Engineer: An exposed phenylalanine on a strand, beside a loop bearing isoleucine and leucine, marks this site on the secretion system C-terminal sorting domain-containing protein from Ignavibacteriota. The binder is a nanobody, numbered sequentially rather than by an antibody scheme.

The target sequence is: MKFYLEQNYPNPFNPSTTIEYKIPDDSFVSLIVYDILGREVKTLVNQQQKPGSYKVLMDGGSLASGTYFYRINYGNKIISRKMLLIK

The starting nanobody is: QVQLVESGGGSVQAGGSLRLSCAASGVISRNSNMGWFRQAPGKQREFVAAIINRDGRTYYADSVKGRFTITRDNAKNTMYLQMDSLKPEDTAVYYCNAFIFDEGDEVEEYWGQGTQVTVSS

Structure prediction before any mutation:
Amino acid sequence: MKFYLEQNYPNPFNPSTTIEYKIPDDSFVSLIVYDILGREVKTLVNQQQKPGSYKVLMDGGSLASGTYFYRINYGNKIISRKMLLIK
Amino acid sequence: QVQLVESGGGSVQAGGSLRLSCAASGVISRNSNMGWFRQAPGKQREFVAAIINRDGRTYYADSVKGRFTITRDNAKNTMYLQMDSLKPEDTAVYYCNAFIFDEGDEVEEYWGQGTQVTVSS
Repeated sequence: MKFYLEQNYPNPFNPSTTIEYKIPDDSFVSLIVYDILGREVKTLVNQQQKPGSYKVLMDGGSLASGTYFYRINYGNKIISRKMLLIK
Repeated sequence: QVQLVESGGGSVQAGGSLRLSCAASGVISRNSNMGWFRQAPGKQREFVAAIINRDGRTYYADSVKGRFTITRDNAKNTMYLQMDSLKPEDTAVYYCNAFIFDEGDEVEEYWGQGTQVTVSS
């Protein structure tokens, strides 16, 4: 199993989307949503996790339409992907 | 691949000024944002300012509006943060960064190593 961050689905989304990722080893994992300037808007995951596949709901109901990105931190590795909220 | 190097940090008295520079090596596309974040001891990293490379729009944290100015010199591939009317609360390590949104759904993030700013009362 490799560390992998999938593109959210659906994308564009309104107001909710699912983010899936895979982690190969025990590690502290954070999954945080940012606006395009890098300001934090929501924390989705911030905990120790065992190896496996995870699906996380992103609820954008309180956010304005626009482009956002989500960043996963797994150990020292980072992947970031953009997503588009259209209300 | 992009490398970012900050410079211009130092110590000043309250009310003083400093100008930070962030030199970029490598290609920074027009579909990118550059900015500054800062981190004081015992605190989380916080947003300071950003500039949109495509059109030059700027954004500032409320705590620095009217005192800090972000600019970009495209010819030198360098971003600046002019910091005026400095307060002791501005003491932090300042990081420049770039977010690049060009490729598909991925976002590339680049961060500098930081430069210390110390403002004494």

How do they meet?

Analyst: All structures and binding effects here are computed, not measured. The binder's N33, F37, F47, A50 and Y59 surround the target's loop from I36 to R39. In CDR3, F99, F101 and V107 gather on that phenylalanine, target F69, while the binder's backbone pairs with the target strand at S80 and K82.

Engineer: With that as the template, what does F101L+V107S do?

Analyst: Predicted affinity is far lower. In the template, F101 covers target I36 and F69, and V107 lies against F69 and the S80 to K82 stretch. The variant has no reliable pose, perhaps because both changes remove nonpolar surface.

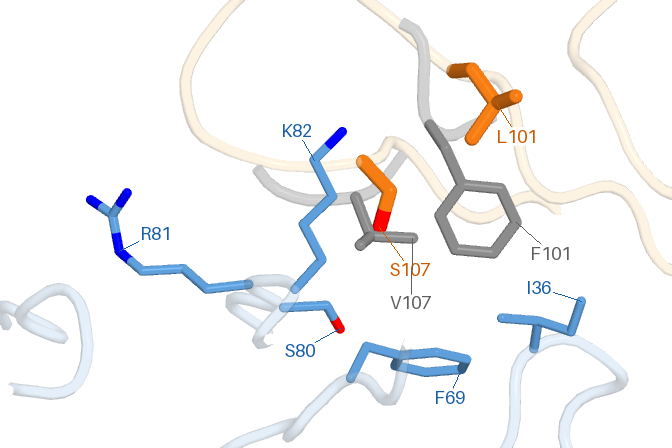
F101L+V107S is shown near target I36, F69 and S80, with old side chains gray, new ones orange and target residues blue. These views use one predicted model apiece and draw its polar contacts as dashes; only those that persist from model to model count as bonds in the text.

Engineer: What about N33V+D105G?

Analyst: Much lower predicted affinity, with no dependable placement. Binder N33 hydrogen bonds to the backbone of target I36, which valine's side chain cannot do. Glycine also removes the side chain resting on target Q7.

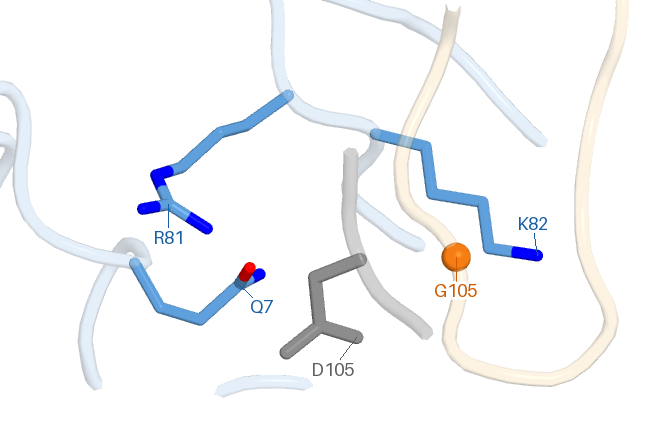
D105G is shown beside target Q7, R81 and K82.

Engineer: And N33V+G104S+D105G+E108D?

Analyst: Again predicted affinity is far below the template's. Binder G104 offers target K82 a backbone hydrogen bond, while E108 has no lasting partner. Changing them fails to rescue the previous pair, and the pose stays uncertain.

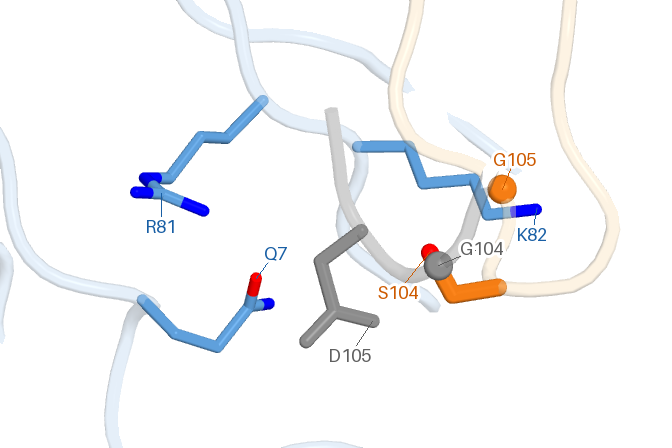
G104S+D105G is shown near target Q7, R81 and K82.

Engineer: How does D105Q+V107L fare?

Analyst: It is predicted to bind much more weakly. Both original residues pair backbone to backbone with the target, at K82 and S80 respectively. Longer side chains might disturb that pairing, though no trustworthy pose shows it.

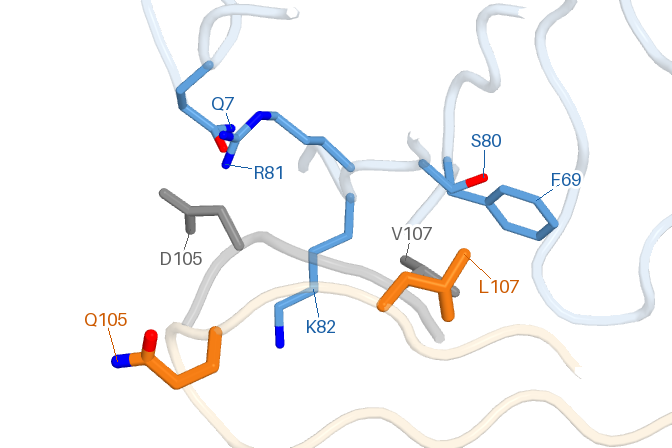
D105Q+V107L appears with target Q7, F69, S80 and K82.

Engineer: What follows from D105S+E109G?

Analyst: Predicted affinity drops steeply, leaving the pose unresolved. Binder E109 forms a salt bridge with target R71 and a hydrogen bond to S80. Glycine has no side chain for either, but the serine near target Q7 could also contribute.

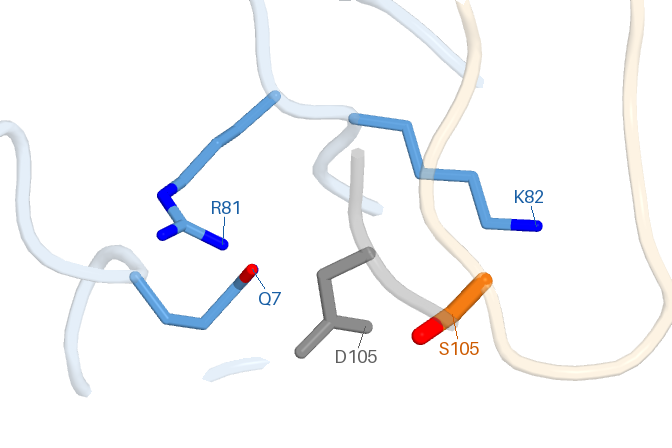
D105S appears beside target Q7, R81 and K82.

Engineer: And Y59F+F99R+F101Y+V107N?

Analyst: This design has far lower predicted affinity and no convincing pose. Three hydrophobic binder residues around target F69 become charged or more polar, which probably suits that ring poorly. Binder Y59, on target L37, loses its hydroxyl too.

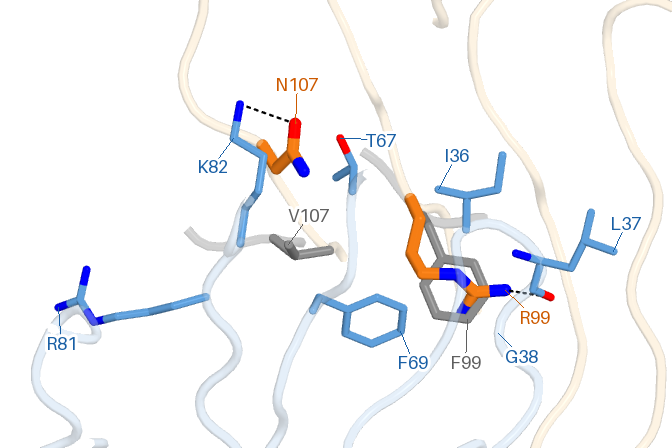
F99R+V107N is drawn with target L37, F69 and K82.

Engineer: What does N33Y+E109F give?

Analyst: A large fall in predicted affinity. Bulky rings replace the polar groups that bond to target I36, R71 and S80. Losing those bonds is a plausible cause, although the new contacts are unknown.

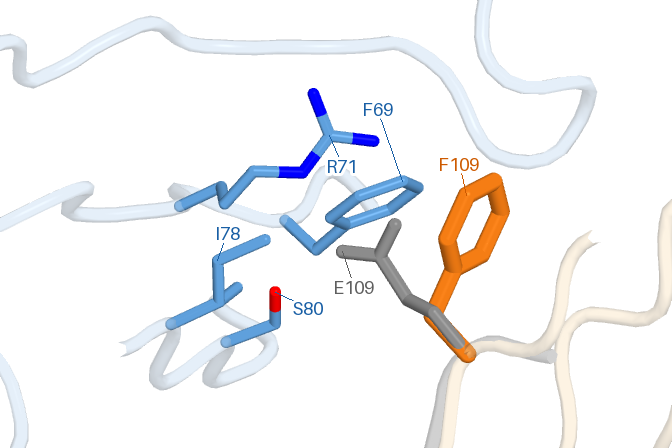
E109F is drawn near target F69, R71 and S80.

Engineer: How about N33F+F99M?

Analyst: Predicted affinity is much lower, with no settled pose. Phenylalanine cannot supply a side-chain hydrogen bond to target I36, and flexible methionine replaces a ring lying on target L37, G38 and F69. Either could matter.

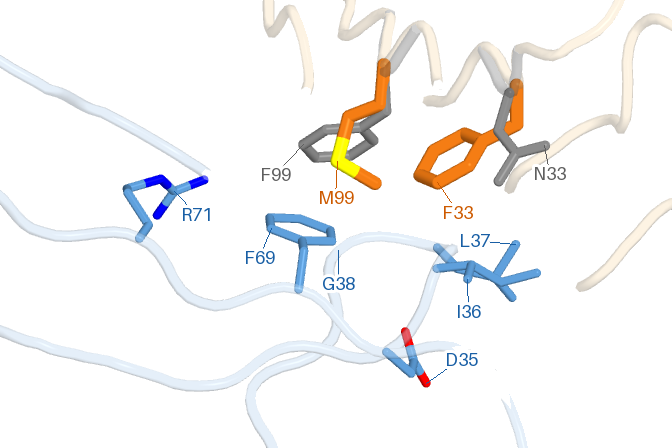
N33F+F99M is shown with target I36, L37 and F69.

Engineer: And N33T+E108D?

Analyst: Predicted affinity is higher, and this becomes the template. Binder T33 keeps the hydrogen bond to target I36 and adds packing against I36 and L37, as suits a side chain with both hydroxyl and methyl groups. Position 108 makes no stable contact either way, so threonine is the likelier contributor, though nothing isolates it.

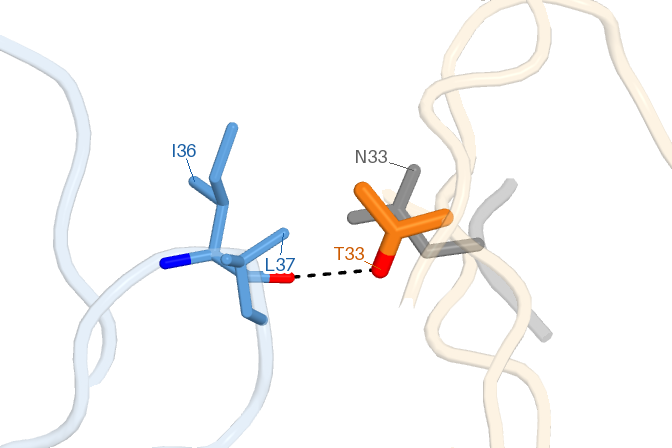
N33T is shown beside target I36 and L37.

Engineer: What happens with T33V+F99L+E103D+D105G?

Analyst: Predicted affinity falls sharply, and the placement is unreliable. Valine has threonine's shape without its hydroxyl, so it presumably loses the bond to target I36. The other changes, near target F69, K82 and Q7, prevent a firm attribution.

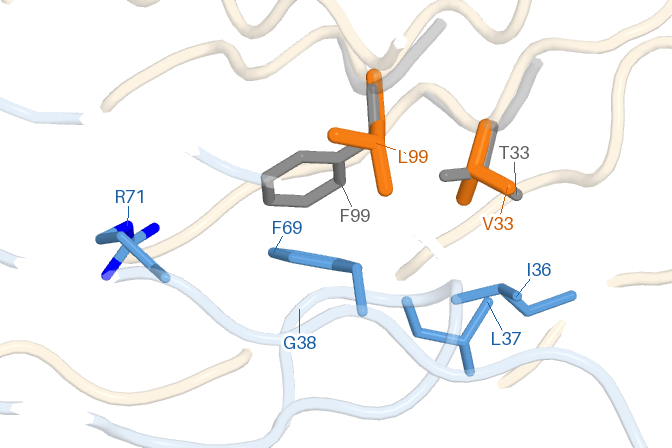
T33V+F99L appears with target I36, L37 and F69.

Engineer: What about N53V+F99I?

Analyst: This raises predicted affinity and is carried forward. Binder I99 keeps target F69 but gives up L37 and G38, while binder E109 now also rests on F69. Position 53 has no steady contact before or after. The smaller isoleucine may let CDR3 settle better, but the two changes are not separated.

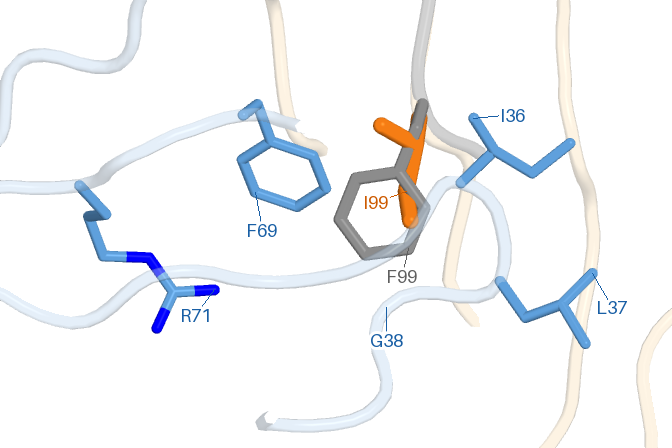
F99I appears near target L37, G38, F69 and R71.

Engineer: And S29P+D102E+G104S+D105G?

Analyst: Higher predicted affinity makes this the template. Binder E102 and G105 retain backbone hydrogen bonds to target K82, and position 29 still has no lasting contact. Yet the design loses the bond from position 104 to K82, the packing on target Q7 and binder E106's salt bridge to target R81. The contacts don't explain the gain. It does suggest that G104S and D105G need not have caused the earlier losses.

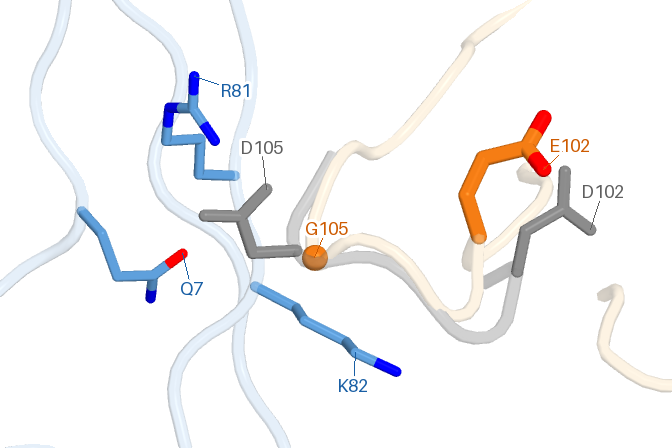
D102E+D105G is drawn beside target Q7, R81 and K82.

Engineer: How does E102D+G105Q+E106Y+E109L compare?

Analyst: Its predicted affinity is lower, so the template stays. Binder Q105 and Y106 gain packing and hydrogen bonds at target Q7 and R81 respectively, D102 keeps its bond to K82, and S104 adds one. However, L109 merely leans on target R71, without the salt bridge, the S80 hydrogen bond or the F69 contact. Those losses may outweigh the additions.

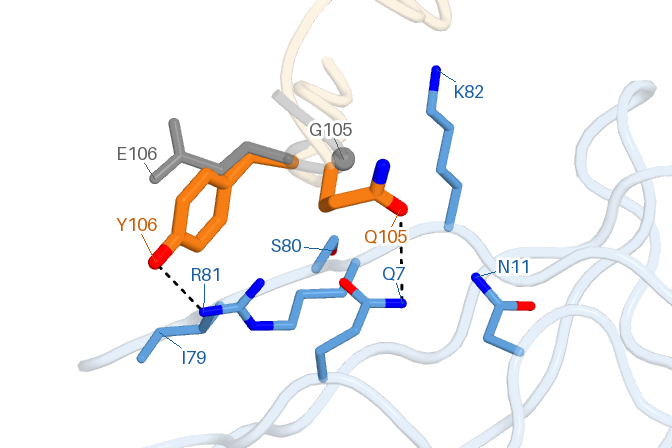
G105Q+E106Y is drawn with target Q7, I79 and R81.

Engineer: What does Y59Q+F101L do?

Analyst: Predicted affinity is far lower, with no clear pose. The template's Y59 covers target L37, and its F101 spans I36, T67, F69 and K82. Glutamine and leucine probably cannot replace those broad aromatic surfaces.

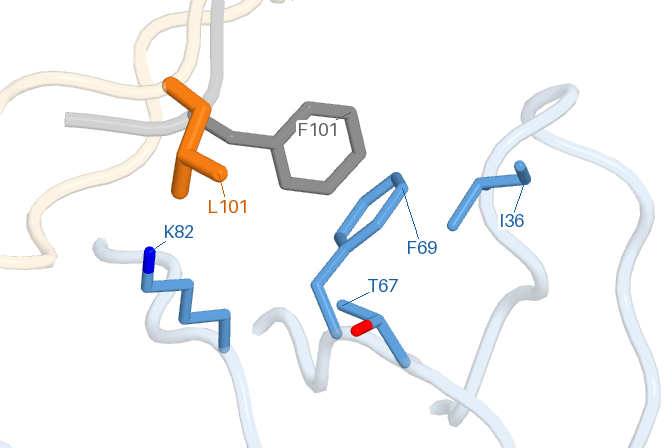
F101L is shown among target I36, T67, F69 and K82.

Engineer: And V107E+E109I?

Analyst: Much weaker binding is predicted. A charge replaces the valine against target F69, while the carboxylate facing target R71 disappears. Both seem chemically mismatched, though the pose is too uncertain to confirm it.

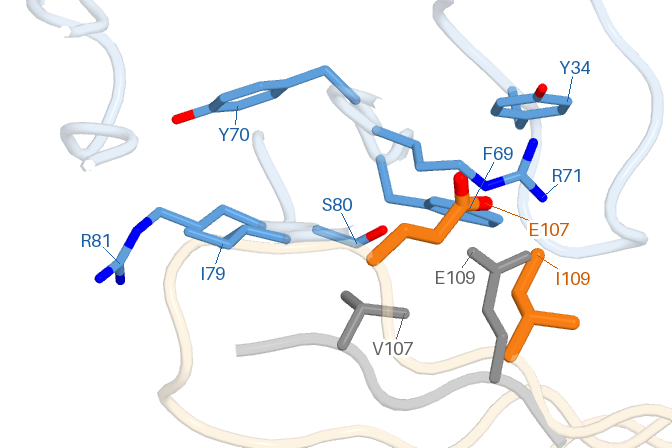
V107E+E109I appears with target F69, R71 and S80.

Engineer: How about P29S+I99F?

Analyst: These reversions leave predicted affinity far lower. Binder F99 keeps target F69 and regains G38, but binder T33 stops packing on I36, and E109 leaves F69. The larger ring may displace its neighbors, or proline may help shape CDR1, although position 29 has no steady contact in either form.

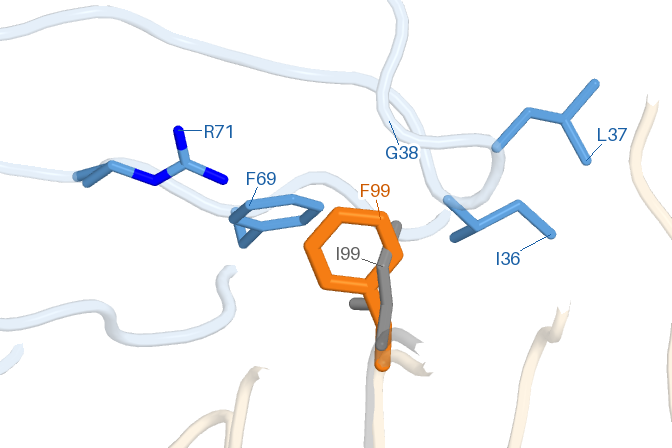
I99F appears near target I36, G38 and F69.

Engineer: Which design is best overall?

Analyst: The one carrying S29P+N33T+N53V+F99I+D102E+G104S+D105G+E108D, with far higher predicted affinity than the start and a confidently modelled interface.

Its sequence is: QVQLVESGGGSVQAGGSLRLSCAASGVIPRNSTMGWFRQAPGKQREFVAAIIVRDGRTYYADSVKGRFTITRDNAKNTMYLQMDSLKPEDTAVYYCNAIIFEESGEVDEYWGQGTQVTVSS

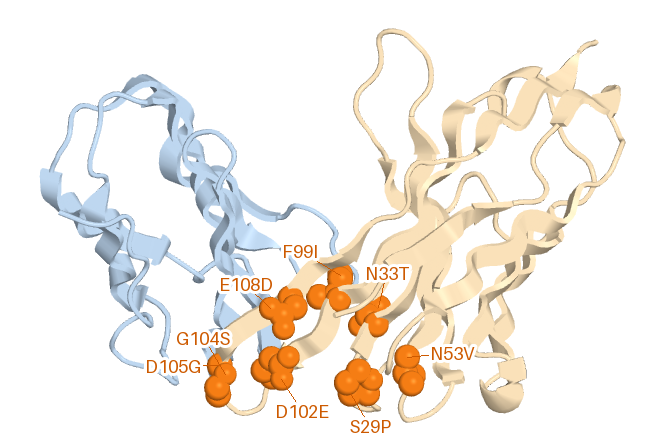
The whole complex shows the target in pale blue and the binder in pale orange, with side chains that differ from the start as orange spheres.

Engineer: What does this target want from a binder?

Analyst: The predictions favor hydrophobic cover for target F69, from branched I99, aromatic F101 and compact V107. At the target's loop, they favor a small hydrogen-bonding residue, T33, with binder F37, F47, A50 and Y59 retained around L37 to R39. Binder positions 105 and 107 pair their backbones with target K82 and S80, and glycine suffices at 105. An acidic E109 complements target R71.

Designs fare worse when they put valine or an aromatic at 33, leucine at 101, a polar or longer residue at 107, or an uncharged one at 109. Because the changes always come in groups, each of these preferences remains an inference.